# Nanobody variants against peptidoglycan-associated lipoprotein

Target, peptidoglycan-associated lipoprotein: MNLKQLALATAVATLLAACASTKPAETPAAPVTQAPTTQAPVTSGSEQNQVAMDPLNDPNSPLAKRSVYFAFDSSAVDGEGKTTVANHADYLKGHDKKVIIQGNTDARGSREYNLALGQRRAESVKHAMEVLGVKESQLEAVSFGKEKPKATGHSDADYAENRRADIVYQGQ

Starting nanobody, numbered sequentially along the chain: QLQLVESGGGLVQAGGSLRLSCTASGSANSMGWFRQGPGKEREFVAVILITSGVTYYVDSVKGRFTISRDNAKNTLYLQMNSLKSEDTAVYYCAAQRWLSGFKLYWGKGTRVTVSS

Predicted complex (target, then binder):
Amino acid sequence: MNLKQLALATAVATLLAACASTKPAETPAAPVTQAPTTQAPVTSGSEQNQVAMDPLNDPNSPLAKRSVYFAFDSSAVDGEGKTTVANHADYLKGHDKKVIIQGNTDARGSREYNLALGQRRAESVKHAMEVLGVKESQLEAVSFGKEKPKATGHSDADYAENRRADIVYQGQ
Amino acid sequence: QLQLVESGGGLVQAGGSLRLSCTASGSANSMGWFRQGPGKEREFVAVILITSGVTYYVDSVKGRFTISRDNAKNTLYLQMNSLKSEDTAVYYCAAQRWLSGFKLYWGKGTRVTVSS
């Protein structure tokens, strides 16, 4: 085959880790896959050709993920964050909705530094959505810095939980 | 440069009310209030987003304090009701401006003393 096939295979190989983390975790012997609960409650289950519910209100939708997480001292949108941003951008382009993107940091460092870092995080997400075609009038960025922590402990896990930007829909 | 001038601080009895004002010399993306109590670090109190009008508060003041803005005058207000002794602090107006980088501006502060 040609170079395009080889490059695609190489790229797929590097991405398999992300996909594998999703699929293998979904196939545990756990009773959860007795999924008849979710499929059976698909209520109308008649043809299974139903139009999907508004994804914004569906806890099983990719839009249920409302946070983009960041590495220490970083405002770069990467990995799963890119996927989260793309899903919300797709939805926003098709709907007359507005979001506030709320930037947050962990507690390390000064208040002023963290307000600036939180703003850069929120703006990074906003910019990523604009590049994907979301109108600026649908987006507003704000920083809380370290002022509204989600986790208040001092473990690495607590810090990681606070290094985030939240996508908050107005009026919903 | 954005200048912020606070006023309205003073001495008030517990349970009383005060309204703080902050006049800005220009526009901002958000405006808010921080406070610094005796022996404490400066803490967030409230913020209003200029475009959307959305507000946020620290939990300890929810239901008692109201942040608002007069767009025509570039003036920020903090209505403080049901004041408690722990609300005693220097209150600072703050503004955030987004241009090609983050800028945070502070007023000089106005003192609020709540006596029992």
């Amino acid at each position: 085959m040609n170079l395009k096939q080889l490059a695609l295979a190489t790229a797929v190989a590097t991405l398999l880790a992300a996909c594998a983390s999703t699929k293998p975790a979904e196939t545990p012997a756990a009773p959860v896959t007795q999924a008849p609960t979710t499929q059976a409650p698909v209520t109308s289950g008649s043809e299974q050709n139903q139009v999907a519910m508004d994804p914004l209100n569906d806890p099983n939708s990719p839009l249920a993920k409302r946070s983009v997480y960041f590495a220490f001292d970083s405002s770069a949108v990467d990995g799963e964050g890119k996927t989260t941003v793309a899903n919300h951008a797709d939805y926003l382009k098709g709907h007359d909705k507005k979001v506030i993107i709320q930037g947050n940091t962990d507690a390390r460092g000064s208040r002023e530094y963290n307000l600036a870092l939180g703003q850069r995080r929120a703006e990074s997400v906003k910019h990523a959505m604009e590049v994907l075609g979301v109108k600026e009038s649908q987006l507003e960025a704000v920083s809380f810095g370290k002022e509204k922590p989600k986790a208040t402990g001092h473990s690495d896990a607590d810090y990681a939980e606070n290094r985030r930007a939240d996508i908050v829909y107005q009026g919903q | 440069q954005l200048q912020l001038v606070e006023s309205g601080g003073g001495l008030v009895q517990a349970g009383g009310s005060l309204r703080l004002s902050c006049t800005a010399s220009g526009s901002a993306n958000s405006m808010g209030w921080f406070r610094q109590g005796p022996g404490k670090e400066r803490e967030f109190v409230a913020v209003i987003l200029i475009t959307s009008g959305v507000t946020y508060y620290v939990d300890s003041v929810k239901g008692r304090f109201t942040i608002s803005r007069d767009n025509a005058k570039n003036t920020l207000y903090l209505q403080m009701n049901s004041l408690k002794s722990e609300d005693t602090a220097v209150y600072y107006c703050a503004a955030q401006r987004w241009l090609s980088g983050f800028k945070l501006y502070w007023g000089k502060g106005t003192r609020v003393t709540v006596s029992s």

All structures and binding effects here were predicted by a model, not measured.

## Threonine 51 to lysine and tryptophan 98 to valine

In the starting binder, the first reference, Thr51 only grazed target Glu140. Binder Trp98 lay against target Gln119 and Glu123, hydrogen bonding to the latter. Our model estimated that the two replacements greatly boosted binding, and both were carried into the new reference.

Lys51 hydrogen bonded to the backbone of target Glu136 and Leu139, and rested against Glu140, bonding to it through its own backbone. Val98 kept the Gln119 contact. A long, positive side chain probably suited this acidic patch, but neither replacement was tested alone.

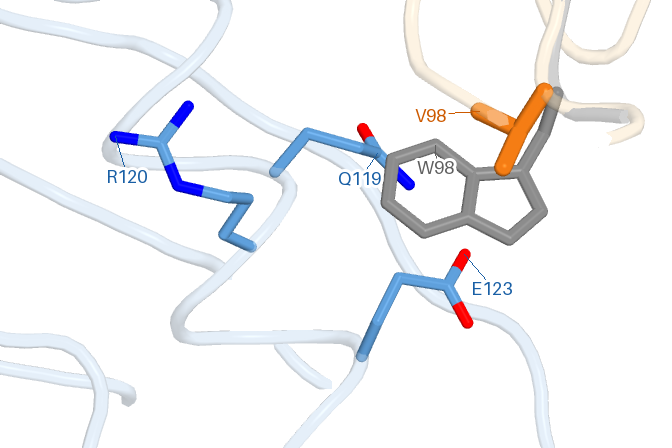
Tryptophan 98 to valine, with the old side chain gray, the new one orange, and target Gln119, Arg120 and Glu123 blue. Only one of the repeated predictions is pictured each time, with dashes for its possible hydrogen bonds; the text goes by what most predictions agree on, which may be fewer bonds.

## Leucine 49 to histidine and isoleucine 50 to tyrosine

Binder Leu49 sat against target Ile100, Glu140 and Val142, while Ile50 only brushed Glu140. Given these replacements, the model expected diminished binding, so the reference stood.

His49 retained only Val142, and Tyr50 remained marginal. The binder shifted: its Ser52 reached target Ile100, but Tyr56 lost target Gln102, and Tyr57 lost its backbone hydrogen bond to target Lys148. Poorer hydrophobic packing may have contributed.

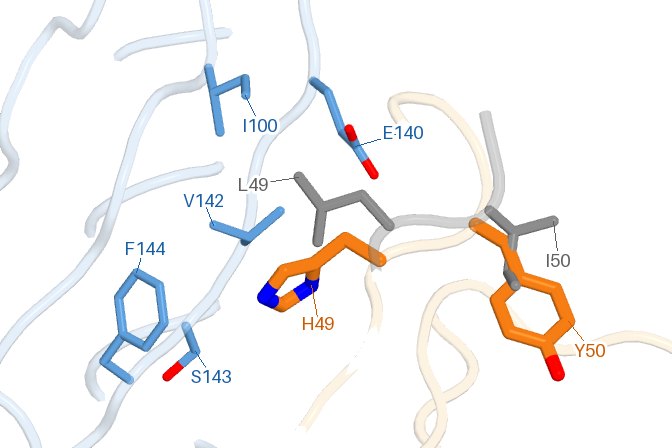
Leucine 49 to histidine and isoleucine 50 to tyrosine, near target Ile100, Glu140 and Val142.

## Valine 54 to threonine

Binder Val54 leaned on target Ile100. Our model suggested that threonine here hindered recognition of the target, and it was not kept.

Thr54 still met Ile100, but binder Tyr56 stopped packing against target Gln102, and binder Phe34 moved from target Arg111 to Leu115. A hydroxyl may have been a poorer neighbor for isoleucine in this background.

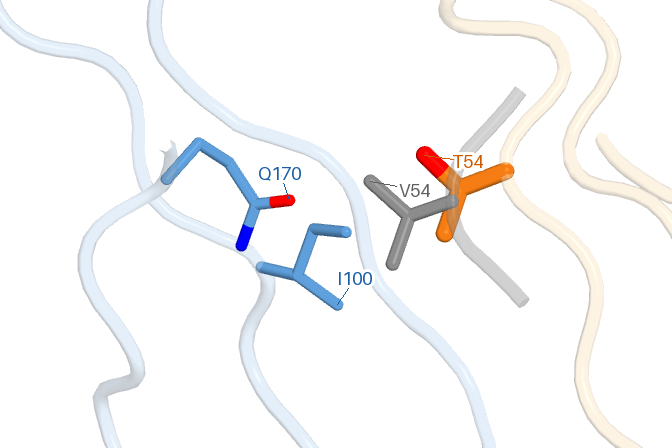
Valine 54 to threonine, beside target Ile100 and Gln170.

## Leucine 49 to histidine

This variant changed only binder Leu49, which covered target Ile100, Glu140 and Val142. With histidine there, the predicted association was strongly disfavored relative to the reference, so leucine stayed.

The model could not place the binder reliably. A polar ring probably matched the greasy Ile100 and Val142 surface poorly, and the penalty did not require a change at position 50.

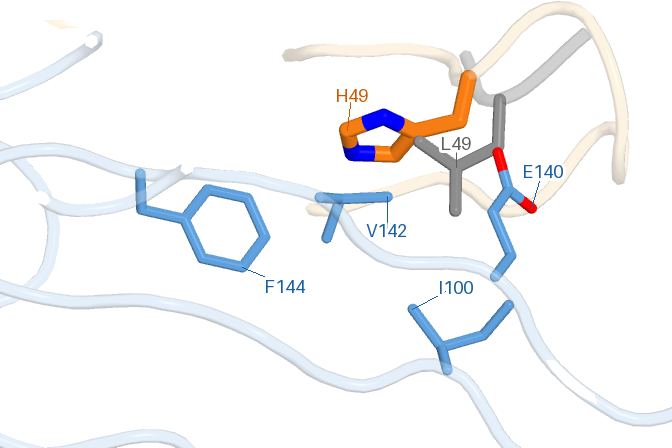
Leucine 49 to histidine, with target Ile100, Glu140, Val142 and Phe144.

## Leucine 49 to tyrosine and serine 52 to asparagine

Alongside the hydrophobic contacts of binder Leu49, Ser52 hydrogen bonded to target Glu140 through both backbone and side chain. The binder bearing both replacements was predicted to engage the target far less tightly than the reference, and was dropped.

No dependable binding arrangement emerged. The larger side chains may have crowded this target strand, though their effects could not be separated.

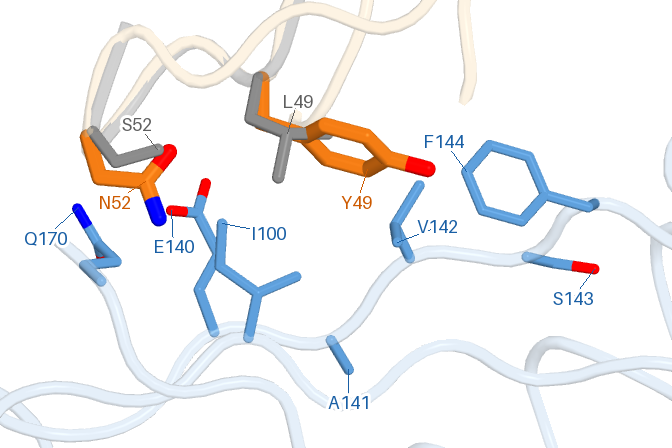
Leucine 49 to tyrosine and serine 52 to asparagine, overlaid on the reference pose near target Ile100, Glu140 and Val142.

## Leucine 104 to lysine

Binder Leu104 rested on target Glu112. Our model estimated that lysine sharply diminished binding, leaving the reference unchanged.

The binder's position was too uncertain to read contacts from. Lysine beside glutamate can look like an easy salt bridge, but partly burying a charge may have cost more than pairing could repay.

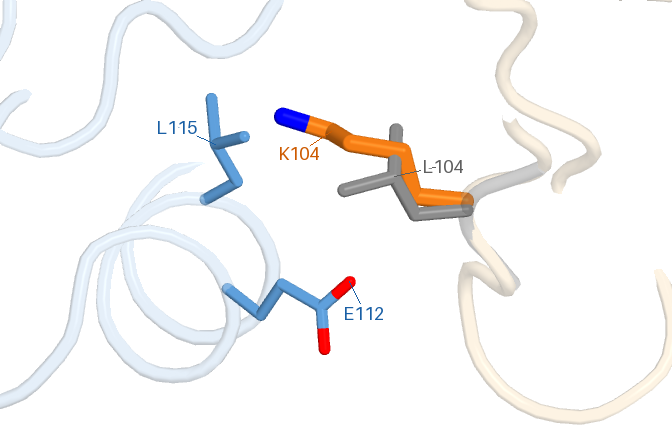
Leucine 104 to lysine, overlaid on the reference pose beside target Glu112 and Leu115.

## Glutamine 96 to glutamate

Binder Gln96 made only glancing contact with target Leu115, Gln119 and Ser143. Given glutamate, the model expected much weaker binding, and the variant was set aside.

It yielded no trustworthy pose. Since the two side chains are almost the same shape, the likely problem was a negative charge next to hydrophobic Leu115.

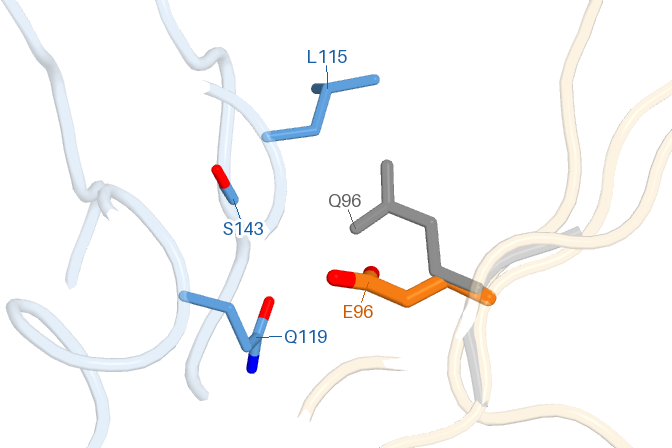
Glutamine 96 to glutamate, overlaid on the reference pose near target Leu115, Gln119 and Ser143.

## Leucine 104 to valine

Binder Leu104, in contact with target Glu112, was shortened to valine. Our model suggested that this enhanced recognition of the target, and the variant became the reference.

Val104 now met target Leu115. Binder Phe34 also gained Leu115, while Phe102 lost it. Binder Gln96 hydrogen bonded to the Leu115 backbone and settled against target Gln119. The smaller, still nonpolar side chain plausibly let its neighbors fit more closely around this helix.

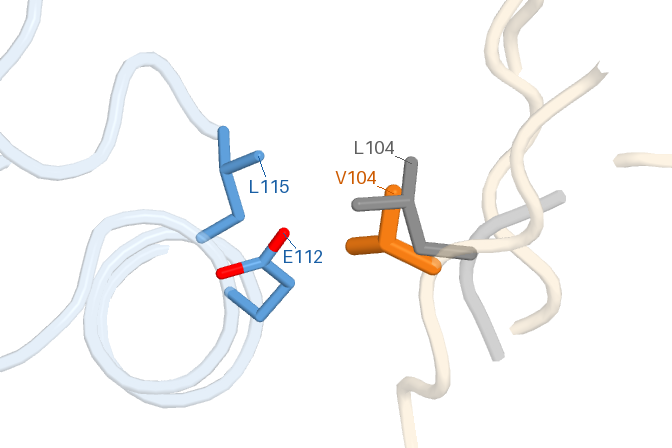
Leucine 104 to valine, with target Glu112 and Leu115.

## Valine 54 to threonine, with Val104 present

In the updated reference, binder Val54 still touched target Ile100. For the binder carrying threonine, the predicted association was about on par with the reference, and valine was retained.

Thr54 preserved the Ile100 contact, as its similar shape would allow. The earlier penalty apparently depended on the background, for reasons the local contact did not explain.

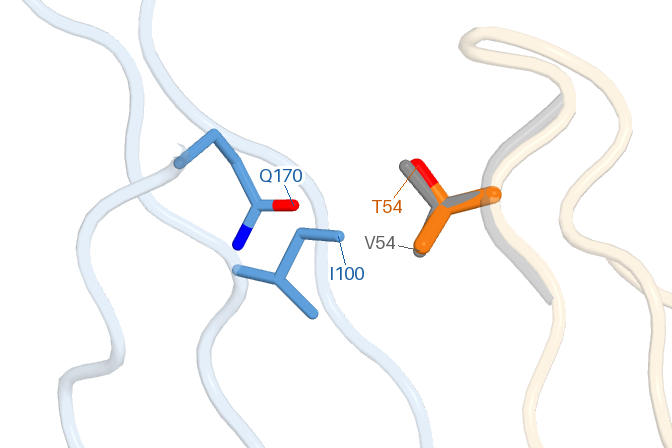
Valine 54 to threonine, near target Ile100 and Gln170.

## Leucine 49 to histidine and tyrosine 56 to methionine

Binder Leu49 lay over target Ile100, Glu140 and Val142, while Tyr56 had contacted target Gln102 and Phe144 in the starting design. The binder bearing both replacements was predicted to engage the target much less tightly than the reference, so neither was kept.

The model settled on no clear pose. His49 alone had already carried a large penalty, so this said little about methionine beyond its failure to compensate.

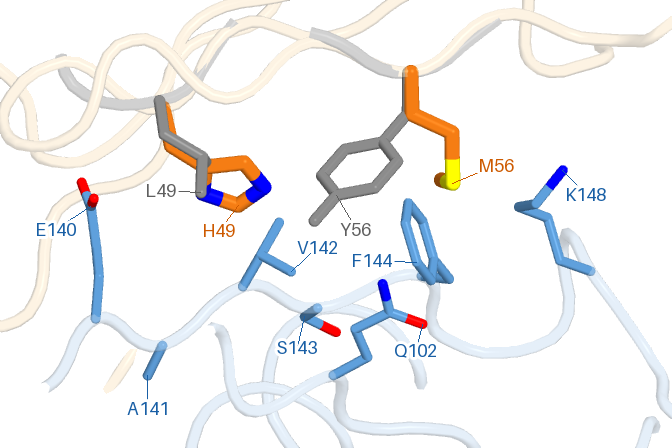
Leucine 49 to histidine and tyrosine 56 to methionine, overlaid on the reference pose near target Gln102, Val142 and Phe144.

## Glutamine 96 to glycine

Binder Gln96 now hydrogen bonded to the target's Leu115 backbone and lay against Gln119. Our model estimated that glycine diminished binding, and the reference stood.

Gly96 made no lasting contact. Binder Val98 also lost target Gln119, and Phe102 lost target Arg120 and Glu123, suggesting that a side chain at 96 helped seat the whole loop.

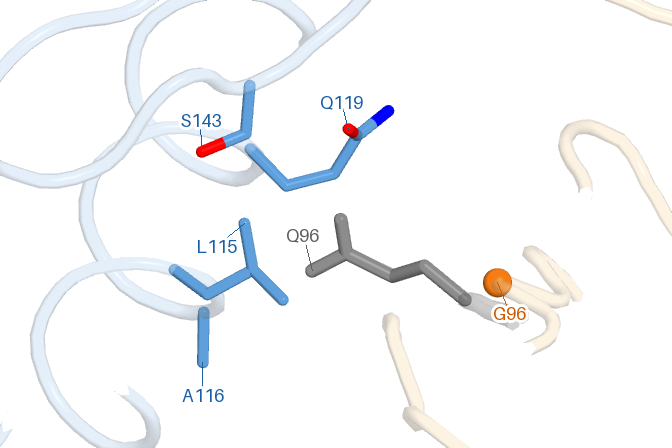
Glutamine 96 to glycine, facing target Leu115, Ala116 and Gln119.

## Serine 52 to arginine

Binder Ser52 held target Glu140 through backbone and side-chain hydrogen bonds. Given arginine, the model expected greatly diminished binding, so serine stayed.

Arg52 formed a salt bridge with Glu140, touched target Lys98, and hydrogen bonded to target Gln170 and the Val99 backbone. These attractive-looking contacts did not explain the result. Losing serine's close fit, or bringing a positive charge near Lys98, may have outweighed them.

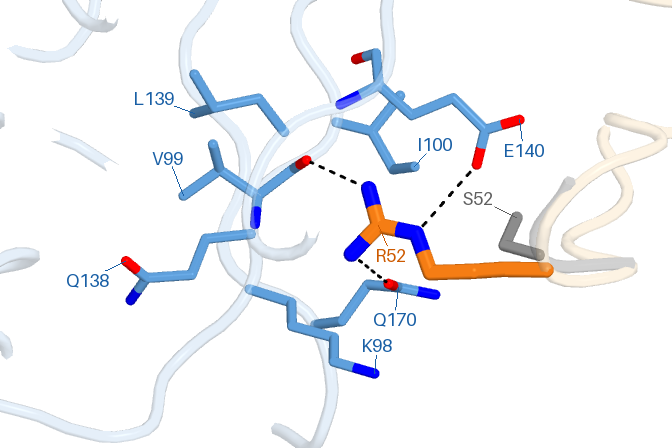
Serine 52 to arginine, among target Lys98, Val99, Glu140 and Gln170.

## Glutamine 96 to tyrosine

Tyrosine replaced binder Gln96, the partner of target Gln119 and the Leu115 backbone. Our model suggested that this hindered recognition of the target, and it was not carried forward.

Tyr96 pressed against Leu115 but gave up both the hydrogen bond and Gln119. The rigid ring probably could not follow the helix surface as well.

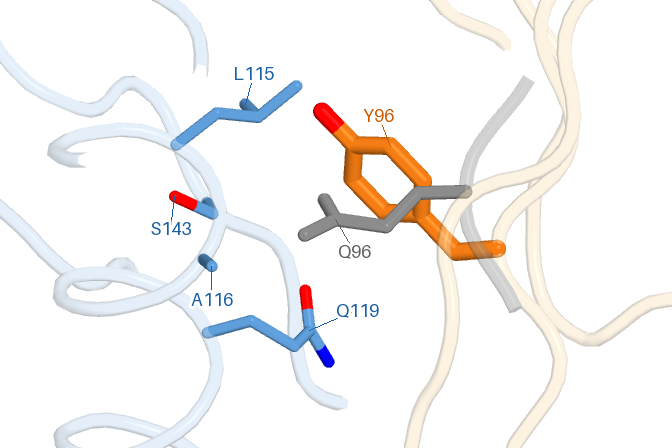
Glutamine 96 to tyrosine, facing target Leu115, Ala116 and Gln119.

## Glutamine 96 to methionine

Methionine replaced the same binder glutamine, removing the amide that bonded to target Leu115 beside Gln119. For this variant, the predicted association was strongly favored over the reference, and it became the new reference.

Met96 lay against both Leu115 and Gln119. Binder Val104 gained target Glu112, while Trp106 lost its packing and hydrogen bond there. The site seemed to prefer a flexible, nonpolar chain to glutamine's polarity, glutamate's charge, glycine's gap or tyrosine's bulk.

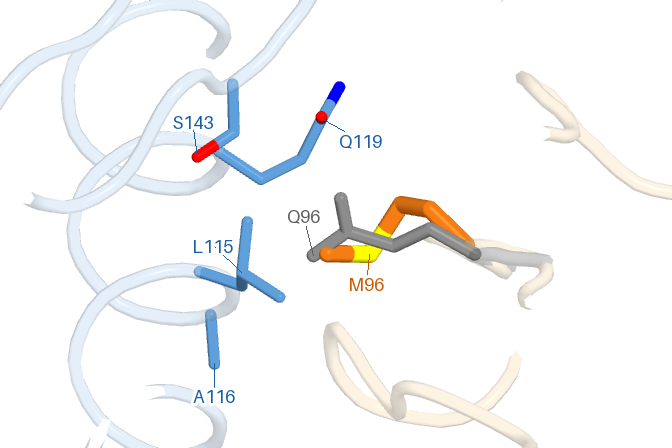
Glutamine 96 to methionine, facing target Leu115, Ala116 and Gln119.

## Valine 98 to serine

Binder Val98 sat against target Gln119 and Glu123. The binder bearing serine was predicted to engage the target less tightly than the reference, so valine remained.

Ser98 only skimmed Glu123. It was probably too small and polar to cover the carbon portions of those side chains.

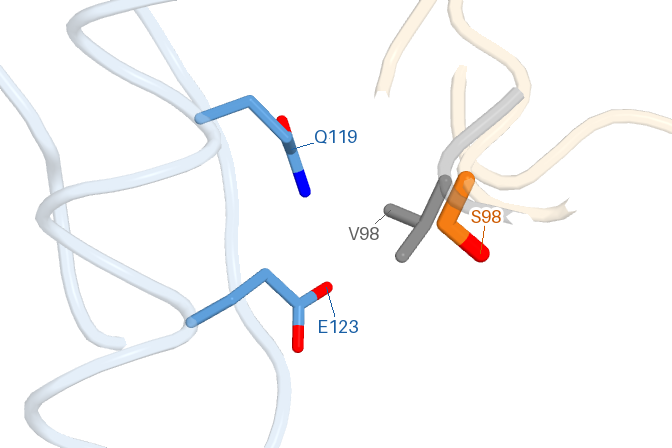
Valine 98 to serine, beside target Gln119 and Glu123.

## What the predictions favor for this target

The best design overall combined threonine 51 to lysine, glutamine 96 to methionine, tryptophan 98 to valine and leucine 104 to valine. It was predicted to bind far better than the start, with a confidently modelled interface.

Its sequence: QLQLVESGGGLVQAGGSLRLSCTASGSANSMGWFRQGPGKEREFVAVILIKSGVTYYVDSVKGRFTISRDNAKNTLYLQMNSLKSEDTAVYYCAAMRVLSGFKVYWGKGTRVTVSS

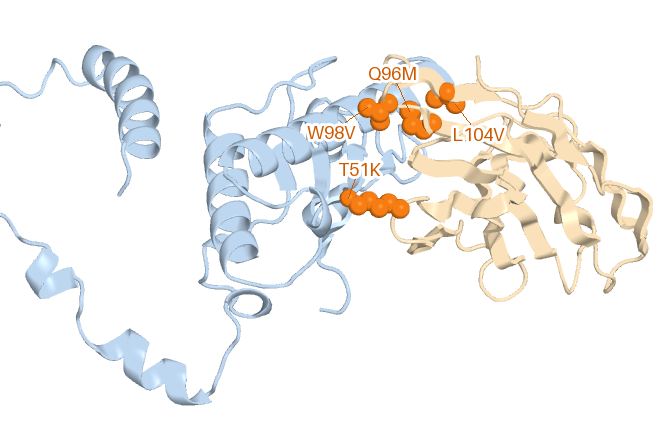
The final complex, with the target pale blue, the binder pale orange, and side chains that differ from the start as orange spheres.

On the target's strands, the predictions favor leucine at binder position 49, covering Ile100 and Val142, and a small hydrogen-bonding serine at 52 for Glu140. Binder Lys51 formed a salt bridge with target Glu136 in the final model, although its benefit was seen only together with Val98.

On the target helix, they favor nonpolar binder side chains of fitting size: flexible methionine at 96 against Leu115 and Gln119, valine at 98 against Gln119 and Glu123, and valine at 104 against Glu112 and Leu115. Binder Phe34, Arg42, Phe44, Tyr56, Tyr57, Phe102 and Trp106 completed the interface, but none was varied alone.

The predictions argue against polar rings at 49, arginine at 52, glutamate, glycine or tyrosine at 96, serine at 98 and lysine at 104. Threonine at 54 offered no gain. Overall, a close fit appeared to matter more than extra hydrogen bonds.